# Fitting a nanobody to a DUF7684 family protein

The surface covered by the binder in this example combines strands, helices and loops of a DUF7684 family protein from Parvularcula marina. The strands present aromatic residues and threonines, while the surrounding helices and loops mix acidic and hydrophobic side chains.

Target sequence: MDQLEYFHLPPGGTPPELSCQQPFAAVVVIKADISAEWRRSVSRWLVQSGCLYMMAWGTESSAWDDSVDHANLEAFDYDEIPDEHLVMTTWHDNEPLEDVLWFATNSLEHPVRKIARLILIDISTQERRIEIMNSIARSAD

Starting nanobody: QVQLVESGGGLVQAGGSLRLSCAASGFTVSYYKMAWYRQAPGKEREWVAAIKGDTSQTKYADSVKGRFTISRDNAKNTVYLQMNSLKPEDTAVYYCYVLLRKEYWGQGTQVTVSA

Predicted starting complex, target first:
């Protein structure tokens, strides 16, 4: 099952410990107000954990796109990022989450790496695993 | 080698329109997020608009929303900024931007809006 892995991350919480060190893509779903400082810390965690593609959907999604780009640059002291560590980023604030999930499973491309692992990080005050997993199942074709 | 070349700036009266172009070389615009920034005299550079490389999603600063439109032509490897209903406060040097392995900036094109 090459399905999406779901993680709930309450605002201000500690990012999950990932069980595998392989590169991954992340769908970051934001349904809460969050501080810029915490957004930066999560963005650093994504980069350091091996994220190579981040797709932000929800509240201030473009700020998450910028924050991950900044974290990627920061990880290399604002010098040239090696191709194999370049994090692709997008934001999505004019489409349903199902369309983002379809893109994540069918159209993802990285310039030099193959990304086989996909995670969803649900940033919200209440865990919505069942709701989101049902939406994921319906986006499959 | 990455290069961004802006054009289309000039002098225009308030209420007028201009279309800026950013011709890109050394990378494919359809893969990367590209943006326009501007810098007025004595001010810090500020973000204006962005377009995602592999989708058509766009984002605008509040000060230009509804008046400016960012777009791209993948066949010409070019990004545009259509600026309508121009105001004197839009006077600035406009810069094209892309983040690849590092930040790249164009040379800038001057836009001057007279009252």
């Amino acid at each position: 099952m090459d399905q999406l892995e779901y993680f709930h991350l309450p605002p201000g919480g500690t990012p999950p410990e990932l069980s595998c060190q392989q590169p991954f893509a992340a769908v970051v779903v934001i349904k809460a107000d969050i501080s810029a400082e915490w957004r930066r810390s999560v963005s650093r965690w994504l980069v350091q954990s091996g994220c190579l593609y981040m797709m932000a959907w929800g509240t201030e999604s473009s700020a998450w796109d910028d924050s991950v780009d900044h974290a990627n640059l920061e990880a290399f002291d604002y010098d040239e990022i090696p191709d194999e560590h370049l994090v692709m980023t997008t934001w999505h604030d004019n489409e349903p989450l199902e369309d983002v999930l379809w893109f994540a499973t069918n159209s993802l491309e990285h310039p030099v790496r193959k990304i086989a692992r996909l995670i969803l990080i649900d940033i919200s005050t209440q865990e919505r695993r069942i709701e989101i997993m049902n939406s994921i199942a319906r986006s499959a074709d | 080698q990455v290069q961004l070349v802006e054009s289309g700036g000039g002098l225009v009266q308030a209420g007028g329109s201009l279309r800026l172009s950013c011709a890109a070389s050394g990378f494919t615009v359809s893969y990367y997020k590209m943006a326009w920034y501007r810098q007025a005299p004595g001010k810090e550079r500020e973000w204006v608009a962005a377009i995602k490389g592999d989708t058509s999603q766009t984002k605008y600063a509040d000060s230009v929303k509804g008046r400016f439109t960012i777009s791209r032509d993948n066949a010409k490897n070019t990004v545009y900024l259509q600026m309508n209903s121009l105001k004197p406060e839009d006077t600035a040097v406009y810069y094209c931007y892309v983040l690849l392995r590092k930040e790249y900036w164009g040379q800038g094109t001057q836009v001057t809006v007279s009252a």

All structures are computed, and every effect on binding comes from a calculated interface score rather than a measurement. Residues are numbered sequentially along each chain, not by an antibody scheme. Each round makes one substitution in the best design so far, within one of the binding loops CDR1, CDR2 and CDR3. The starting nanobody cannot be placed reliably on the target.

## Round 1: Arg101Tyr

Arg101Tyr, in CDR3, scores below the starting design. An aromatic ring replaces a positive charge, but neither version has a dependable pose, so contacts cannot explain the drop. Arginine stays.

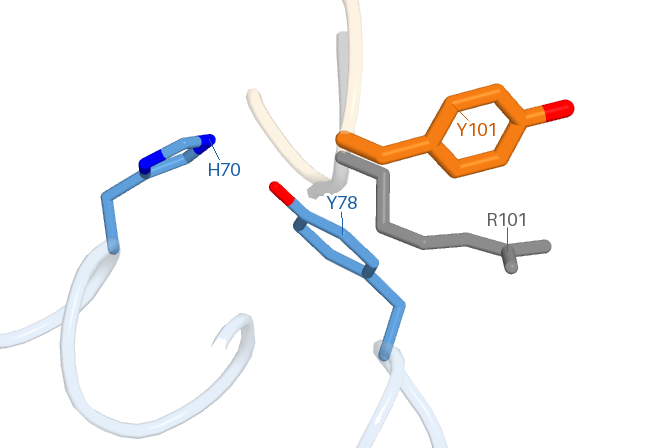
Arg101Tyr near target His70 and Tyr78, with the old binder laid onto the new pose, the old side chain gray, the new one orange and target residues blue. The close-ups each come from a single predicted structure, whose polar contacts are dashed; only those that persist from model to model count as bonds in the text.

## Round 2: Asp54Phe

In CDR2, Asp54Phe also scores below the start and is discarded. A small acid becomes a large hydrophobic residue, and the binder's placement remains too uncertain to interpret.

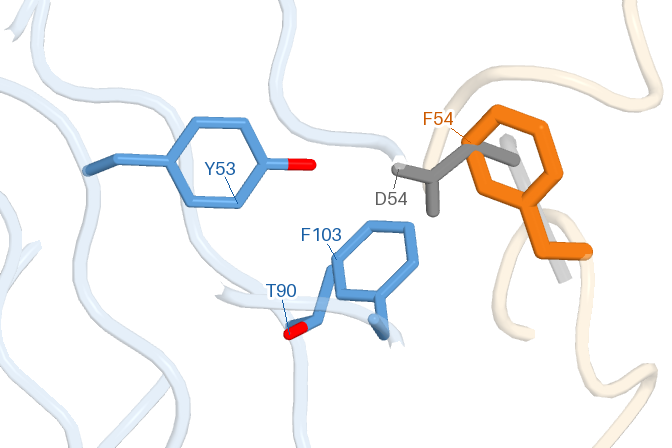
Asp54Phe with target Tyr53, Thr90 and Phe103.

## Round 3: Thr55Tyr

The neighboring substitution, Thr55Tyr, scores about level with the start. The larger side chain brings no well-defined binding mode, and threonine is retained.

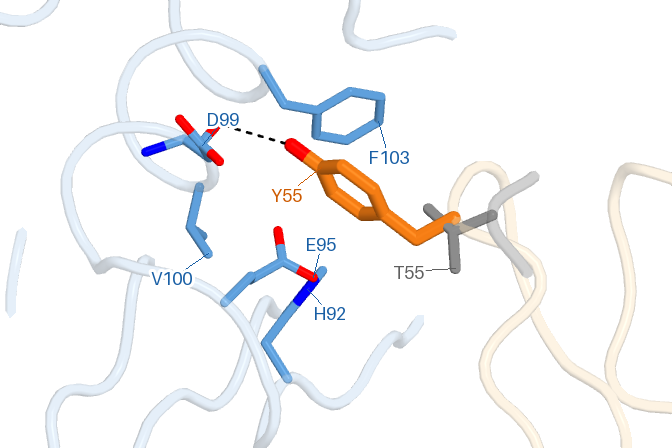
Thr55Tyr with target His92, Glu95, Asp99, Val100 and Phe103.

## Round 4: Arg101Asn

Arg101Asn leaves the score essentially unchanged. A short, neutral amide is tolerated here in a design that still lacks a settled pose, but it is not carried forward.

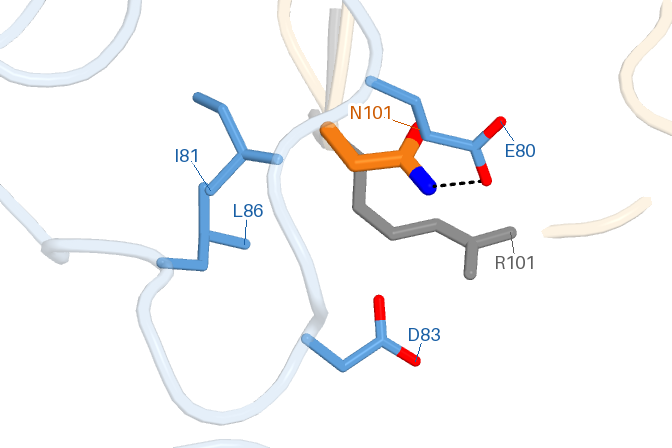
Arg101Asn beside target Glu80, Ile81, Asp83 and Leu86.

## Round 5: Lys52Asn

With Lys52Asn in CDR2, the nanobody scores above the start and becomes the best design so far. A credible pose now emerges: Asn52 rests against target strand residues Thr90 and Trp91 and hydrogen-bonds to the Trp91 backbone. A short amide can pair with a strand's backbone at close range, which may suit this site better than a long, charged lysine.

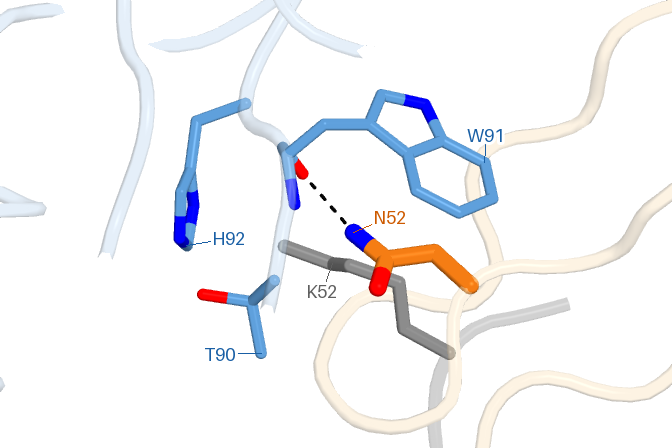
Lys52Asn with target Thr90, Trp91 and His92.

## Round 6: Tyr31Ile

Tyr31Ile, in CDR1, scores above the best design so far and is kept. Both the aromatic ring and the smaller, branched isoleucine only graze target Met88, so the contacts leave the gain unexplained.

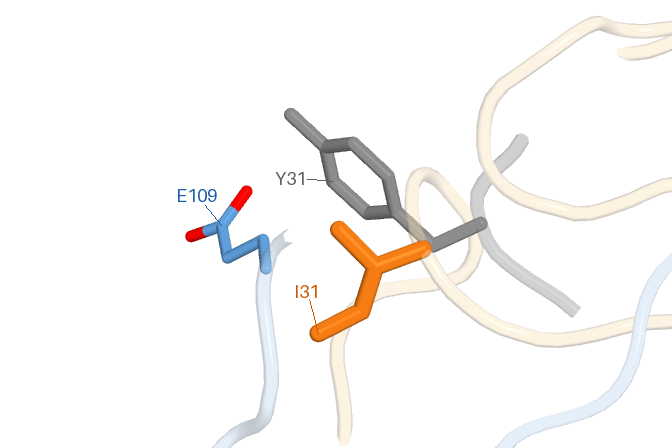
Tyr31Ile near target Glu109.

## Round 7: Lys33Trp

Lys33Trp, also in CDR1, falls far below the best design so far. Lys33 lies against target Trp91 and forms salt bridges with Asp65, Asp66 and Asp69 on a target helix. With tryptophan, the binder can no longer be placed with confidence. A bulky, neutral ring presumably cannot stand in for a positive charge facing clustered acids, and lysine stays.

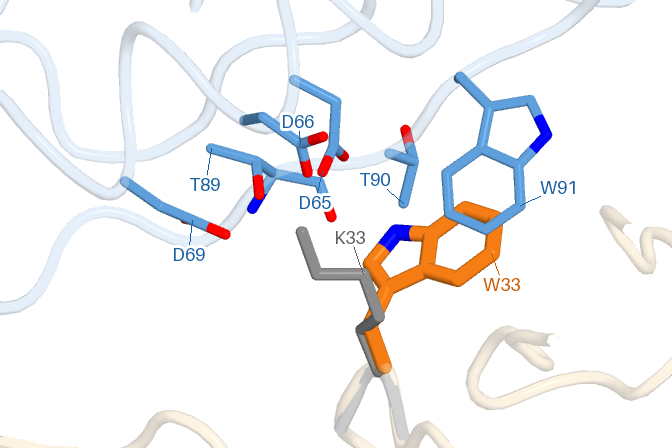
Lys33Trp laid onto the earlier design's pose, with target Asp65, Asp66, Asp69 and Trp91.

## Round 8: Arg101Ile

The Arg101Ile variant scores below the best design so far and is set aside. Arg101 holds a target loop through a salt bridge to Asp83 and a hydrogen bond between its own backbone and that of Ile81. Isoleucine leaves the pose uncertain, suggesting that arginine helps secure the binding mode now in place.

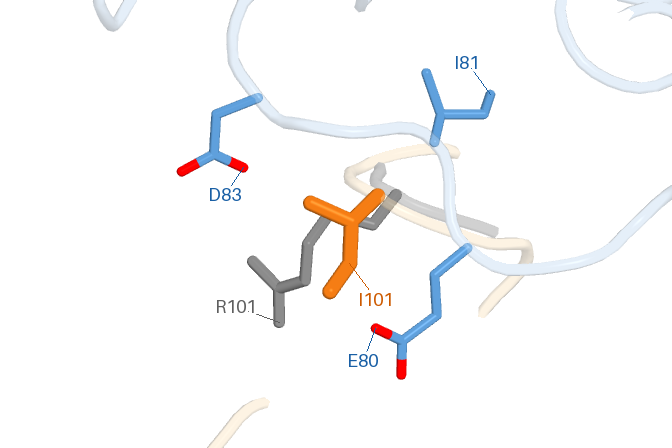
Arg101Ile beside target Glu80, Ile81 and Asp83.

## Round 9: Asp54Gln

Asp54Gln lifts the score above that of the best design so far and is adopted. Aspartate touches only target Phe103. Glutamine keeps that contact, leans on target Glu109, and hydrogen-bonds to target Tyr53 and the backbones of Ser107 and Glu109. The benefit probably comes from its longer reach and from an amide that both donates and accepts hydrogen bonds.

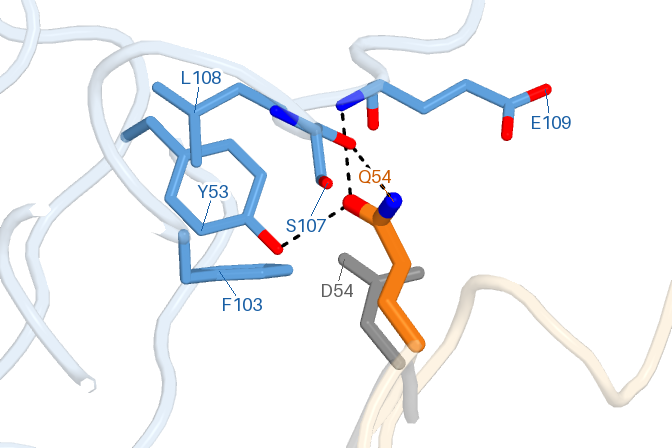
Asp54Gln among target Tyr53, Phe103, Ser107, Leu108 and Glu109.

## Round 10: Thr55Gly

Removing a side chain through Thr55Gly puts the variant below the best design so far. Thr55 sits against Phe103 on a target helix, whereas glycine makes no lasting contact. Binder Asn52 also loses its contact with target Thr90, and binder Gln54 its bonds to the target backbone at Ser107 and Glu109. Threonine, which is retained, appears to help position its CDR2 neighbors.

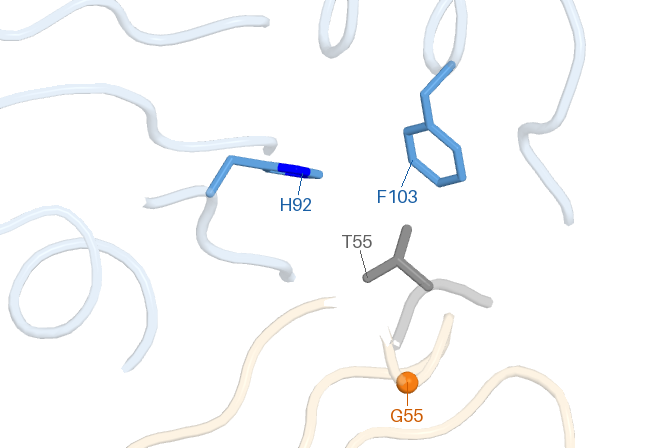
Thr55Gly with target His92 and Phe103.

## Round 11: Lys102Arg

Lys102Arg, in CDR3, scores roughly on a par with the best design so far. Either residue forms a salt bridge with Glu80 in the target loop, so the two positive groups seem interchangeable. Lysine remains.

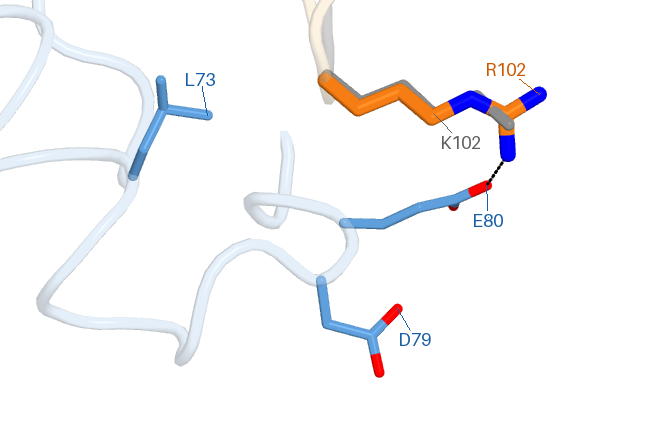
Lys102Arg near target Leu73, Asp79 and Glu80.

## Round 12: Arg101Phe

Arg101Phe comes in below the best design so far and is dropped. Phenylalanine preserves both the packing against target Glu80 and the backbone bond to target Ile81, but loses the salt bridge that arginine makes with Glu80 in this design. That difference points to charge as arginine's contribution, at least once a pose is established, as it is not in the earlier asparagine variant.

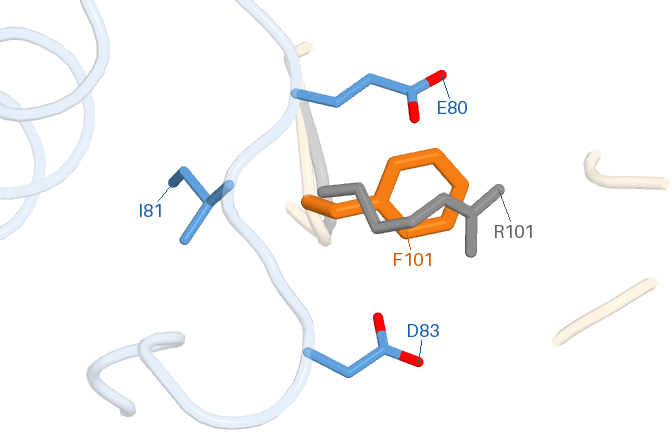
Arg101Phe beside target Glu80, Ile81 and Asp83.

## Round 13: Lys33Tyr

With Lys33Tyr, the design scores far below the best so far, and lysine is again retained. Tyrosine still meets target Trp91, but the salt bridges to target Asp65 and Asp69 disappear. Elsewhere, binder Thr55 gains contact with target Thr90, while binder Ala50 parts from Trp91. Both aromatic replacements at position 33 thus suggest that a ring cannot compensate for the missing charge.

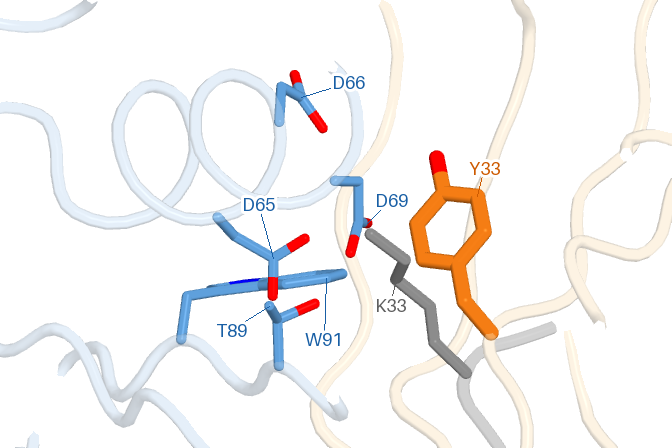
Lys33Tyr with target Asp65, Asp66, Asp69, Thr89 and Trp91.

## Round 14: Ser56Gly

Ser56Gly, in CDR2, scores above the best design so far and is carried forward. Neither residue contacts the target consistently, but the neighbors rearrange. Binder Asn52 shifts its hydrogen bond from the backbone of target Trp91 to that of Thr89, while binder Gln54 and Thr55 gain packing against target Tyr53 and Thr90, respectively. In exchange, binder Ala50 loses contact with Trp91, and Gln54 its bond to the target Ser107 backbone. Glycine permits backbone angles unfavorable for other residues and may let the loop settle into a better fit.

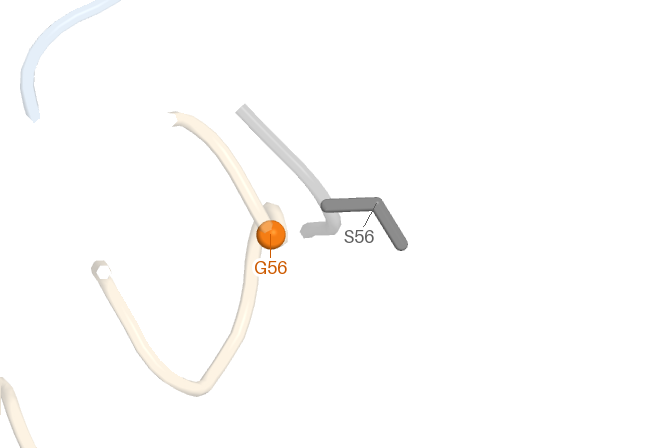
Ser56Gly, with no target residue near enough to be drawn.

## Round 15: Gln57Asn

Shortening the next side chain through Gln57Asn takes the score above that of the best design so far, and the substitution is kept. Glutamine contacts target Trp91, His92 and Asp93, with hydrogen bonds to Glu95 and the Asp93 backbone. Asparagine concentrates on Trp91, lying against it and bonding to its backbone. A well-placed bond to the strand may therefore be worth more than a wider spread of contacts.

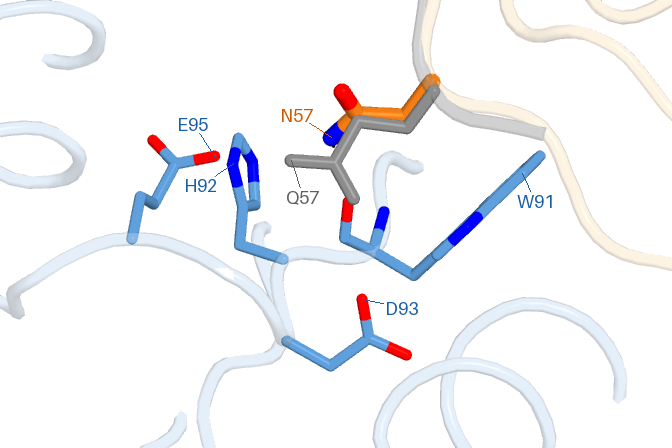
Gln57Asn with target Trp91, His92, Asp93 and Glu95.

## Round 16: Gln54Trp

Gln54Trp scores far below the best design so far, so glutamine stays. Tryptophan rests on target Phe103 and Ser107 but gives up the hydrogen bonds to target Tyr53 and the Glu109 backbone. The disturbance spreads: binder Ile31 and Tyr32 lose contact with target Glu109 and Pro111, respectively, and binder Asn52 loses its bond to target Thr89. The site seems to suit a slender polar group better than a large ring, consistent with the earlier Asp54Phe result.

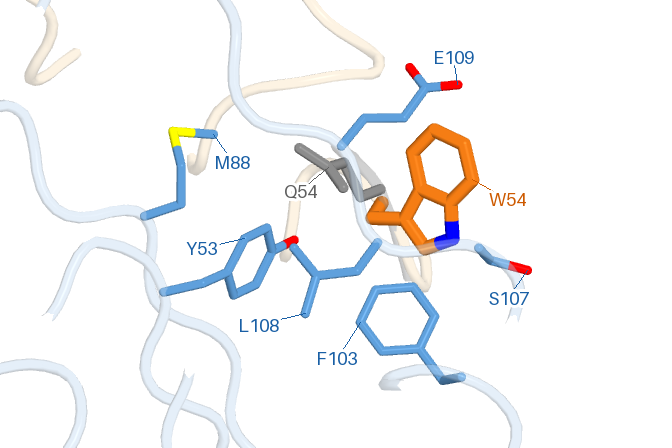
Gln54Trp among target Tyr53, Met88, Phe103, Ser107, Leu108 and Glu109.

## Tyr31Ile+Lys52Asn+Asp54Gln+Ser56Gly+Gln57Asn

The best design overall combines these five substitutions. It scores far above the start and has a confidently predicted interface.

Final sequence: QVQLVESGGGLVQAGGSLRLSCAASGFTVSIYKMAWYRQAPGKEREWVAAINGQTGNTKYADSVKGRFTISRDNAKNTVYLQMNSLKPEDTAVYYCYVLLRKEYWGQGTQVTVSA

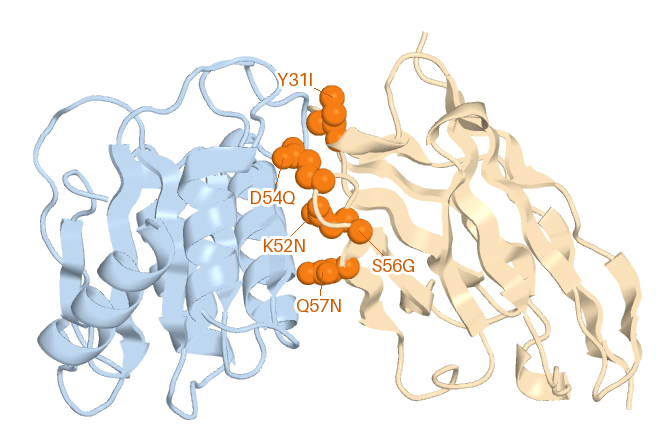
The whole final complex, with the target pale blue, the binder pale orange and side chains that differ from the start as orange spheres.

## What this target wants from a binder

The predictions favor positive side chains opposite the target's acids. Binder Lys33 pairs with Asp65, Asp66 and Asp69 on the target helix, and binder Lys59 also reaches Asp66. Binder Arg101 engages Glu80 and Asp83 in the target loop while bonding to the Ile81 backbone.

Along the target strands, the models prefer amides. Binder Asn52 and Asn57 bond to the backbone at target Thr89 and Trp91, while the longer Gln54 links target Tyr53 and Glu109. Glycine is favored at binder position 56, perhaps for its flexibility. Packing completes the interface: binder Thr55 meets target Thr90 and Phe103, Ile31 meets target Glu109, Tyr32 meets target Met88 and Pro111, and Leu99 meets target Asp69 and Leu73.

The predictions argue most strongly against aromatic rings at binder position 33 and tryptophan at 54. They also disfavor phenylalanine at 54, hydrophobic or aromatic replacements at 101, and removal of the side chain at 55.